# Nanobody design against a glycosyltransferase family 2 protein

Target, a glycosyltransferase family 2 protein from Enterobacteriaceae: MNNFEHPLFTVVIPNYKRVEELKRALQSIIDQKNFEELVDKIIIVDDKSENVKLIDDTISLLNNNKILHIKNNFKSNAAYTRNQGAKCAKTEWVCFLDSDDSFAADKLINKK

Starting nanobody, numbered sequentially along the chain: EVQLVESGGGLVQAGGSLRLSCVASGITLDDHLLAWYRQPPGNERDWVATIYYEFTKYADSVKGRFTVSRDNAKNTLYLQMNSLEPEDTATYYCWDKDEKIWGQGTLVTVSS

This is the structural model for those sequences.
Amino acid sequence: MNNFEHPLFTVVIPNYKRVEELKRALQSIIDQKNFEELVDKIIIVDDKSENVKLIDDTISLLNNNKILHIKNNFKSNAAYTRNQGAKCAKTEWVCFLDSDDSFAADKLINKK
Amino acid sequence: EVQLVESGGGLVQAGGSLRLSCVASGITLDDHLLAWYRQPPGNERDWVATIYYEFTKYADSVKGRFTVSRDNAKNTLYLQMNSLEPEDTATYYCWDKDEKIWGQGTLVTVSS
Repeated sequence: MNNFEHPLFTVVIPNYKRVEELKRALQSIIDQKNFEELVDKIIIVDDKSENVKLIDDTISLLNNNKILHIKNNFKSNAAYTRNQGAKCAKTEWVCFLDSDDSFAADKLINKK
Repeated sequence: EVQLVESGGGLVQAGGSLRLSCVASGITLDDHLLAWYRQPPGNERDWVATIYYEFTKYADSVKGRFTVSRDNAKNTLYLQMNSLEPEDTATYYCWDKDEKIWGQGTLVTVSS
């Protein structure tokens, strides 16, 4: 039987230095009902964190193949960082979530 | 009893339009991940469209011609099919991912 594998969203999380808040945000997305059917990728965009290796290690412990961690080439701002993640999305809909915010999808979802 | 019941299928000439309905009973659809599938004669069931809240996604073959929508007050999922082609001939099914149930199907035949 062909599976339902047509996810609607890519989640983009700009991040700078946060580890535990990011971990909680990621877990909340993964724990969503229908996560596997709804979400194509979770794209974390690092804005030149000094502790990026710790962030990488923390992400790896979640062991989820939908999480991608990409990194800015230079320190920037949240808008630029969100745009870098959105450019990588293959889905029409992108949900932005800040690493220190609630784990629910933000109300502003951009049509790509 | 939990049921999905499709209606609105029929015979239509190429270039025509039909609107399919899927009425749910025994459950509410409000926050469910819902989809339309179709099964052409002698073929596998193919994905057509997905809707979750206001967010939609379409198979490439129907994009721009079909519109999925829902009316929560009527507990009903719709598929508006425009510019129908003979290749759209199939039995159309609605599917509720959250309940893991299918409707009975409604046959659409598009004549040339």

All structures and effects on binding described here were computed by a prediction model, not measured in the laboratory.

Step 1. A35M and D98E left predicted affinity about the same, and the starting design remained the incumbent. Binder position 35, in CDR1, made no stable contact as either residue. In CDR3, the longer Glu98 kept the hydrogen bond to target Asn34 and still lay against target Lys33, but lost the salt bridge to it. Binder Thr50 and Thr56 also lost contacts, with no evident net cost.

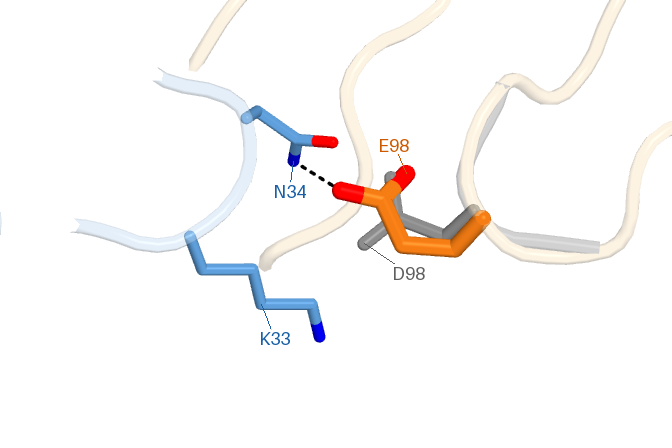
D98E near target Lys33 and Asn34, with the old binder overlaid on the new pose, the old side chain gray, the new one orange and target residues blue. Dashes in these pictures mark polar contacts in a single prediction; a bond that most other predictions lack is treated as absent in the text.

Step 2. L33M, T56F and K97H were predicted to diminish binding sharply and were dropped. Binder Leu33 in CDR1 had rested against target Phe4, Asn34, Glu37 and Leu38. Binder Thr56 had made a backbone hydrogen bond to target Trp93, and binder Lys97 had bonded to target Asn34 and Glu37. The variant could not be placed reliably, and no single mutation could be blamed.

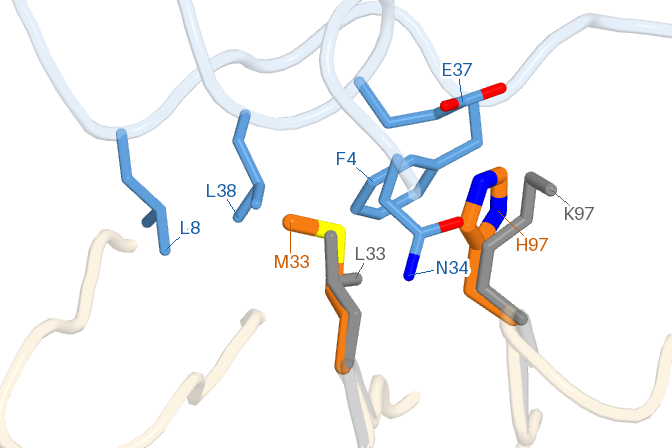
L33M and K97H overlaid on the earlier pose, near target Phe4, Asn34, Glu37 and Leu38.

Step 3. F55L and K97S came out ahead in the prediction and became the incumbent. In CDR2, Phe55 had touched target Trp93 and Ile109, whereas Leu55 met target Leu8, Phe9 and Trp93, perhaps fitting this hydrophobic patch better. Binder Ser97 kept the hydrogen bond to target Asn34. It gave up the salt bridge to target Glu37, but binder Lys100 took over that pairing.

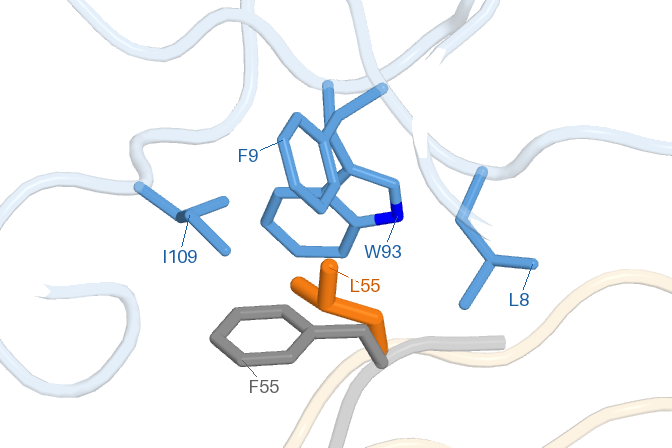
F55L among target Leu8, Phe9, Trp93 and Ile109.

Step 4. With E54H, predicted affinity rose, and the mutation was carried forward. Binder Glu54 in CDR2 had only grazed target Trp93, while His54 settled against it. A flat, mostly neutral ring probably suited this aromatic neighbor better than a carboxylate, which prefers to stay in water.

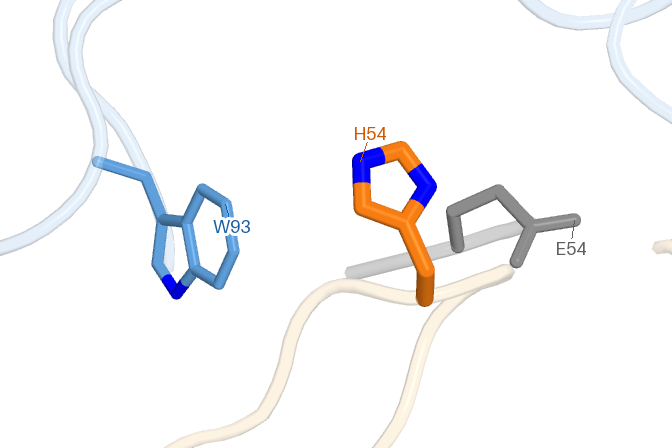
E54H beside target Trp93.

Step 5. Y52T and D98N produced a large predicted loss, so the incumbent stood. Binder Tyr52 in CDR2 had covered target Leu8, Leu38 and Leu108, and binder Asp98 had formed the salt bridge with target Lys33. The mutations removed a broad ring and a charge together, and no dependable pose emerged.

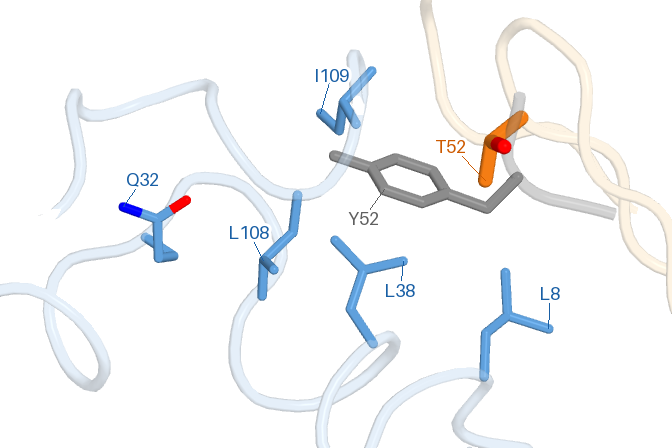
Y52T near target Leu8, Leu38, Leu108 and Ile109.

Step 6. L33F, T56I and S97R were expected to hurt badly and were discarded. Binder Leu33 had sat against target Asn34, Glu37 and Leu38, while binder Thr56 and Ser97 had hydrogen-bonded to target Trp93 and Asn34, respectively. All the replacements were bulkier, so crowding was plausible, but the model gave no trustworthy complex in which to check.

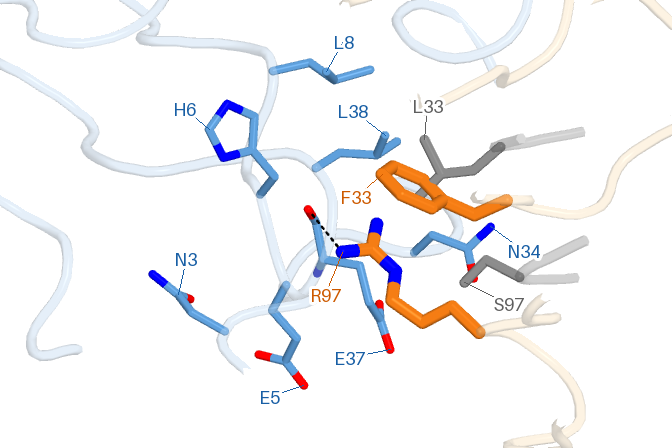
L33F and S97R near target Leu8, Asn34, Glu37 and Leu38.

Step 7. L55Y and S97G came out behind in the prediction and were not kept. Binder Tyr55 retained target Phe9 and Trp93, exchanged target Leu8 for Ile109, and hydrogen-bonded to the backbone of target Ala105. Binder Gly97, lacking a hydroxyl, only brushed target Asn34. Binder His54 and Thr56 also lost hold of target Trp93, and these losses apparently outweighed the new bond.

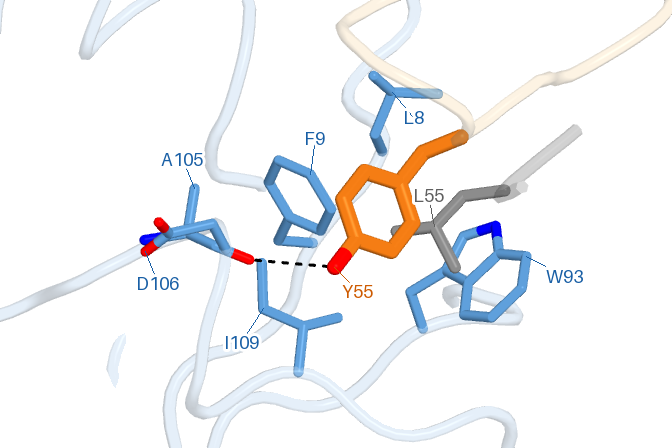
L55Y near target Leu8, Phe9, Trp93, Ala105 and Ile109.

Step 8. Y52T, Y53V and D98N were predicted to boost binding and became the incumbent. The pose shifted. Binder Thr52 met target Ile109 instead of the leucines that Tyr52 had covered. Binder Tyr53 had scarcely reached Ile109, but Val53 lay against target Ile109 and Asn110 and made a backbone-to-backbone hydrogen bond with Ile109. Binder Asn98 kept the bond to target Asn34, binder Asp31 took over the salt bridge to target Lys33, and binder Leu33 also reached Ile109. Binder His54 and Thr56 left target Trp93, and binder Ser97 left Asn34. Only Y53V separated this variant from step 5, so valine made the difference in this background, perhaps by letting the backbones approach.

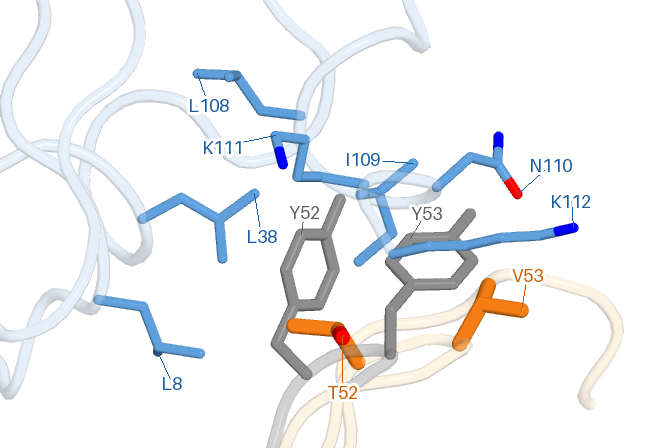
Y52T and Y53V near target Leu8, Leu38, Leu108, Ile109 and Asn110.

Step 9. Y58S and E99A gave a predicted gain and joined the incumbent. Neither binder position, 58 in CDR2 or 99 in CDR3, held a lasting contact before or after. Binder Leu55 newly reached target Lys112, but the contacts did not explain how the mutations helped.

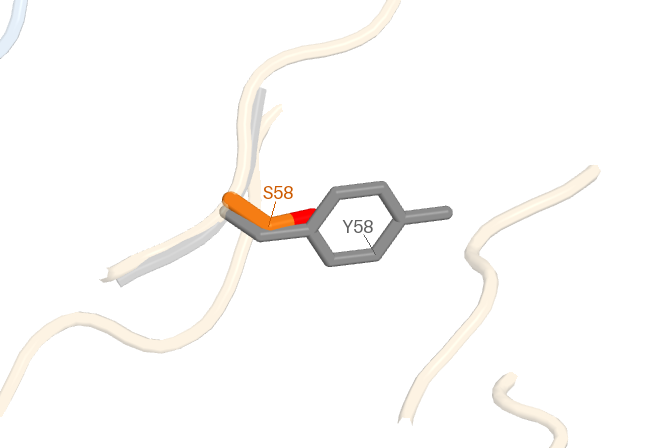
Y58S, with no target residue close enough to be drawn.

Step 10. After A35L and S97H, predicted affinity fell steeply, and both were rejected. Binder Ala35 had no steady partner, while binder Ser97 by then hydrogen-bonded to target Glu37. The larger side chains may have disturbed that region, although the pose was too uncertain to tell.

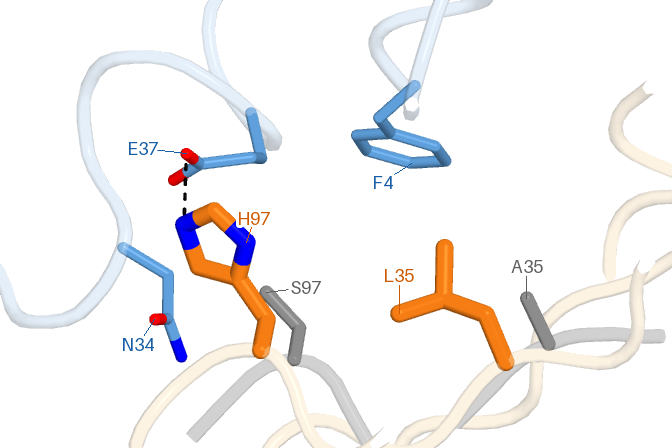
A35L and S97H near target Phe4, Asn34 and Glu37.

Step 11. L33F and L55S came out far behind in the prediction, leaving the incumbent in place. Binder Leu33 had contacted target Asn34, Glu37, Leu38 and Ile109, and binder Leu55 had contacted target Phe9, Trp93, Lys111 and Lys112. A rigid ring at the first site and a small polar group at the second altered both hydrophobic contacts at once, and no reliable pose was found.

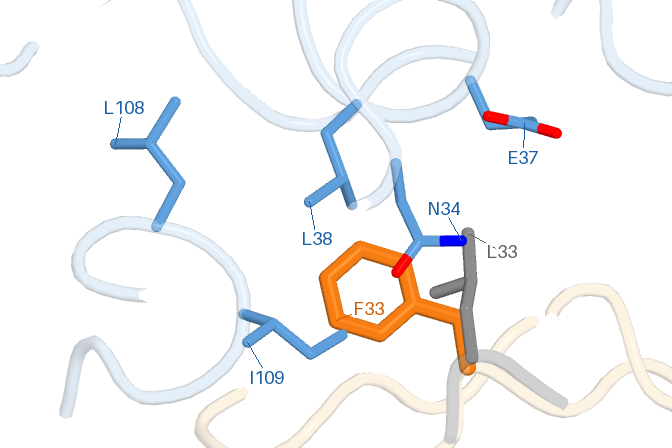
L33F overlaid on the earlier pose, near target Asn34, Glu37, Leu38 and Ile109.

Step 12. T52Y, L55H and N98D were expected to hurt severely and were set aside. The model could not settle on a complex. Binder Thr52 had touched target Ile109, and binder Asn98 had bonded to target Asn34. Their original residues may no longer have suited the shifted pose, or the more polar His55 may have fitted poorly against target Phe9 and Trp93.

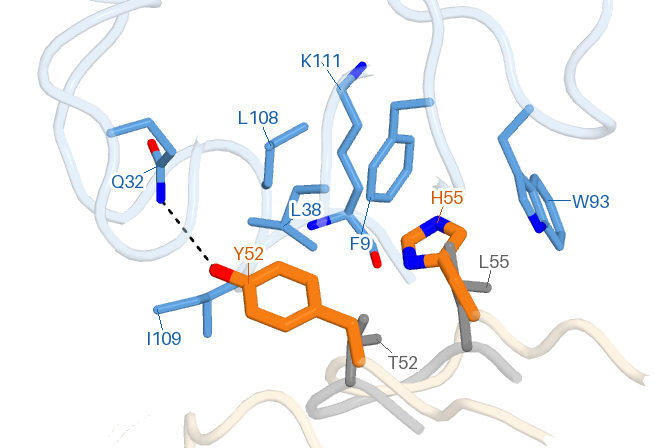
T52Y and L55H near target Phe9, Leu38, Trp93 and Ile109.

Step 13. L33A and L55F led to a large predicted loss and were not adopted. The nanobody moved to a different site, where its Ala33 only skimmed target Asp57 and Ser60 and its Phe55 lay against target Leu54, Asp57, Thr58 and Leu61. The move suggested that one or both binder leucines had anchored the previous pose.

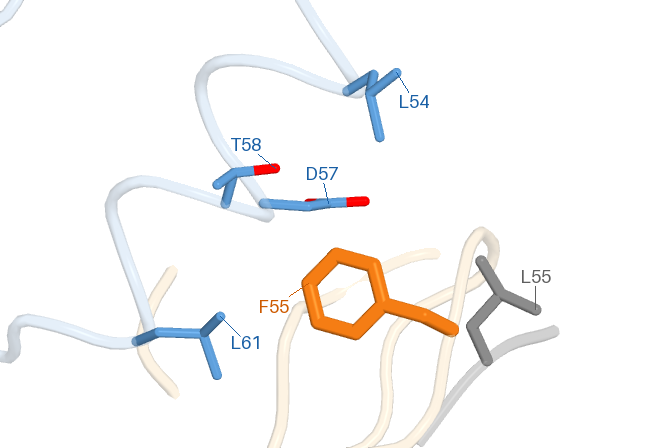
L55F near target Leu54, Asp57, Thr58 and Leu61, with the old binder overlaid on the new pose.

Step 14. T52H was predicted to diminish binding greatly, and the incumbent stayed. Binder His52 touched target Leu38 instead of Ile109. Binder Leu33 and Val53 lost Ile109 as well, including the backbone hydrogen bond, while binder Thr50 gained target Leu8. Like the original Tyr52, the ring met Leu38, which suggested that a large residue here worked against the close approach to Ile109.

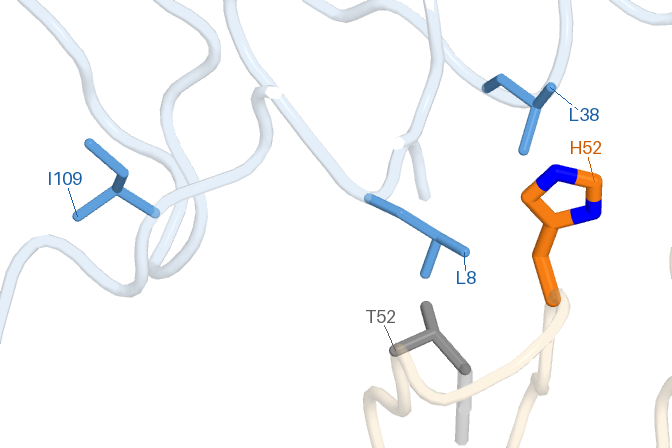
T52H near target Leu8, Leu38 and Ile109.

Step 15. With L33D, predicted affinity dropped sharply, and the mutation was discarded. No credible pose remained. The change put a negative charge where binder Leu33 had met target Leu38, Ile109 and the acidic Glu37. Lost hydrophobic contact, perhaps worsened by repulsion, was the likely cause.

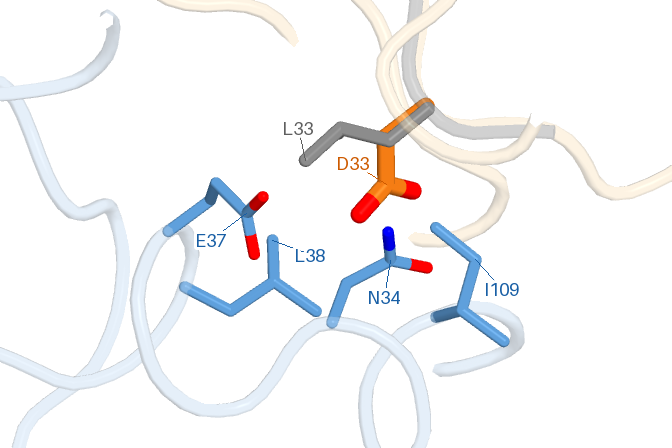
L33D overlaid on the earlier pose, near target Asn34, Glu37, Leu38 and Ile109.

Step 16. L33N and K57A finished far behind in the prediction and were dropped. Binder Asn33 was neutral but still polar for a site lined by target Leu38 and Ile109. Binder Ala57, in CDR2, lacked the side chain with which Lys57 had bonded to the backbone of target Pro7 and leaned on target Leu8. Either change could have explained the absence of a reliable pose.

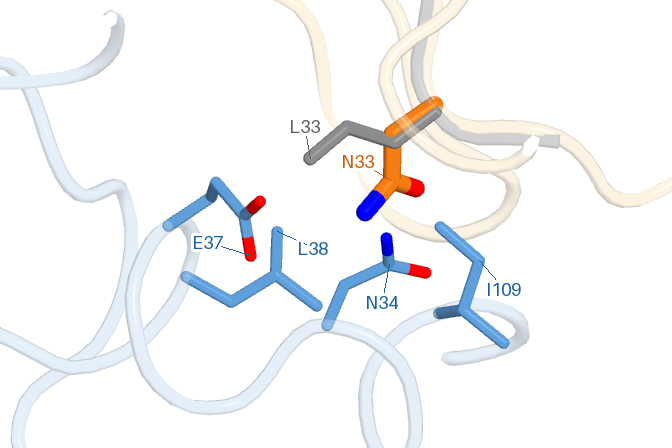
L33N overlaid on the earlier pose, near target Asn34, Glu37, Leu38 and Ile109.

Step 17. D31L, L33A and S97T brought a heavy predicted loss and were rejected. They removed the charge pairing binder Asp31 with target Lys33, shortened binder Leu33, and added a methyl group where binder Ser97 had bonded to target Glu37. The variant's placement was uncertain, and the effects could not be separated.

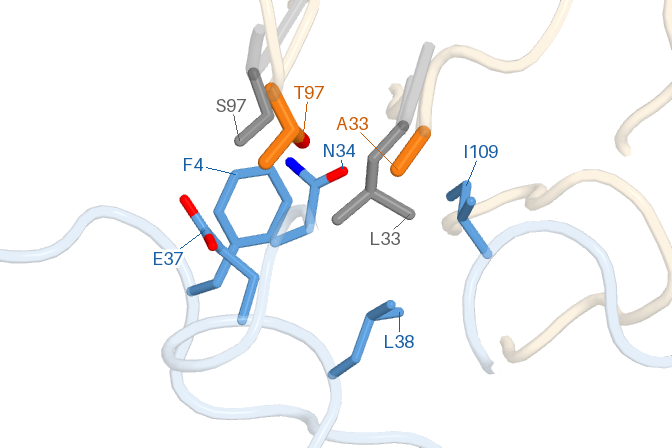
L33A and S97T overlaid on the earlier pose, near target Asn34, Glu37, Leu38 and Ile109.

Step 18. H54T and N98M were expected to hurt substantially, so the incumbent was retained. Binder His54 had lain along target Asn110, Lys111 and Lys112, and binder Asn98 had hydrogen-bonded to target Asn34. Threonine offered less surface and methionine was a poor hydrogen-bond partner, but without a dependable pose both explanations stayed tentative.

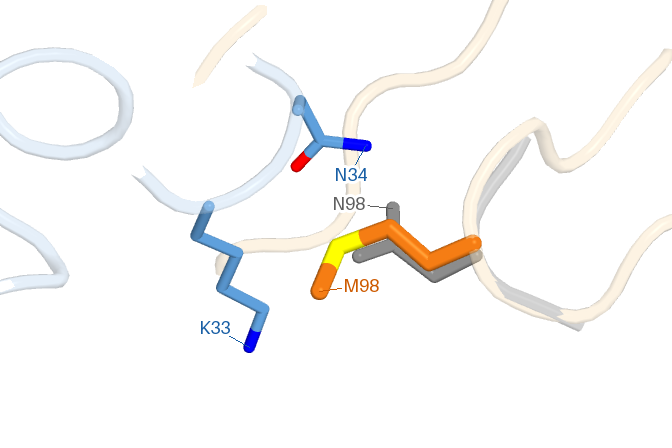
N98M overlaid on the earlier pose, near target Lys33 and Asn34.

The best design came from step 9 and carried Y52T, Y53V, E54H, F55L, Y58S, K97S, D98N and E99A. It came out far ahead of the start in the prediction, with a confidently modelled interface.

Final nanobody: EVQLVESGGGLVQAGGSLRLSCVASGITLDDHLLAWYRQPPGNERDWVATITVHLTKSADSVKGRFTVSRDNAKNTLYLQMNSLEPEDTATYYCWDSNAKIWGQGTLVTVSS

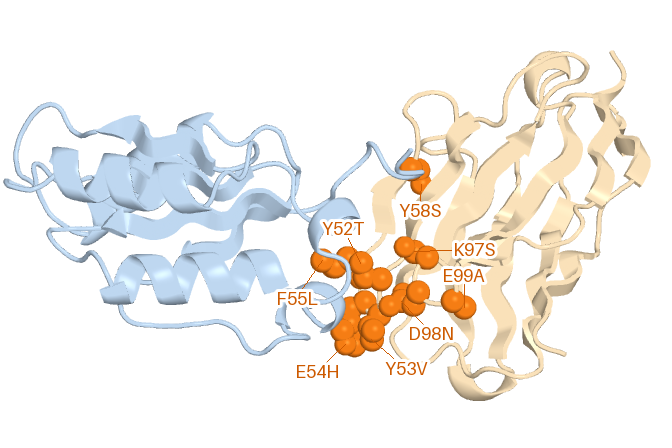
The whole final complex, with the target pale blue, the binder pale orange and side chains that differ from the start as orange spheres.

The predictions favored compact hydrophobic side chains at the center of the interface: binder Leu33 against target Leu38 and Ile109, and binder Leu55 against target Phe9 and Trp93. They also favored binder Thr52 together with Val53, whose backbone bonded to target Ile109, followed by His54 along target Asn110 to Lys112. Binder Tyr37, Trp95 and Trp47, never mutated, covered target Phe4 and His6, and binder Lys57 bonded to the backbone of target Pro7.

Around this core, the favored design supplied polar partners: binder Asp31 for target Lys33, binder Asn98 for target Asn34, and binder Ser97 and Lys100 for target Glu37. The salt bridges from binder positions 97 and 98 were dispensable in designs where other residues took them over.

The clearest changes to avoid were aspartate at binder position 33 and histidine at 52 in the shifted pose, each a large predicted loss on its own. Every other replacement of binder Leu33, every replacement of Leu55 and every change from Ser97 also fell behind in the predictions, though always alongside other mutations.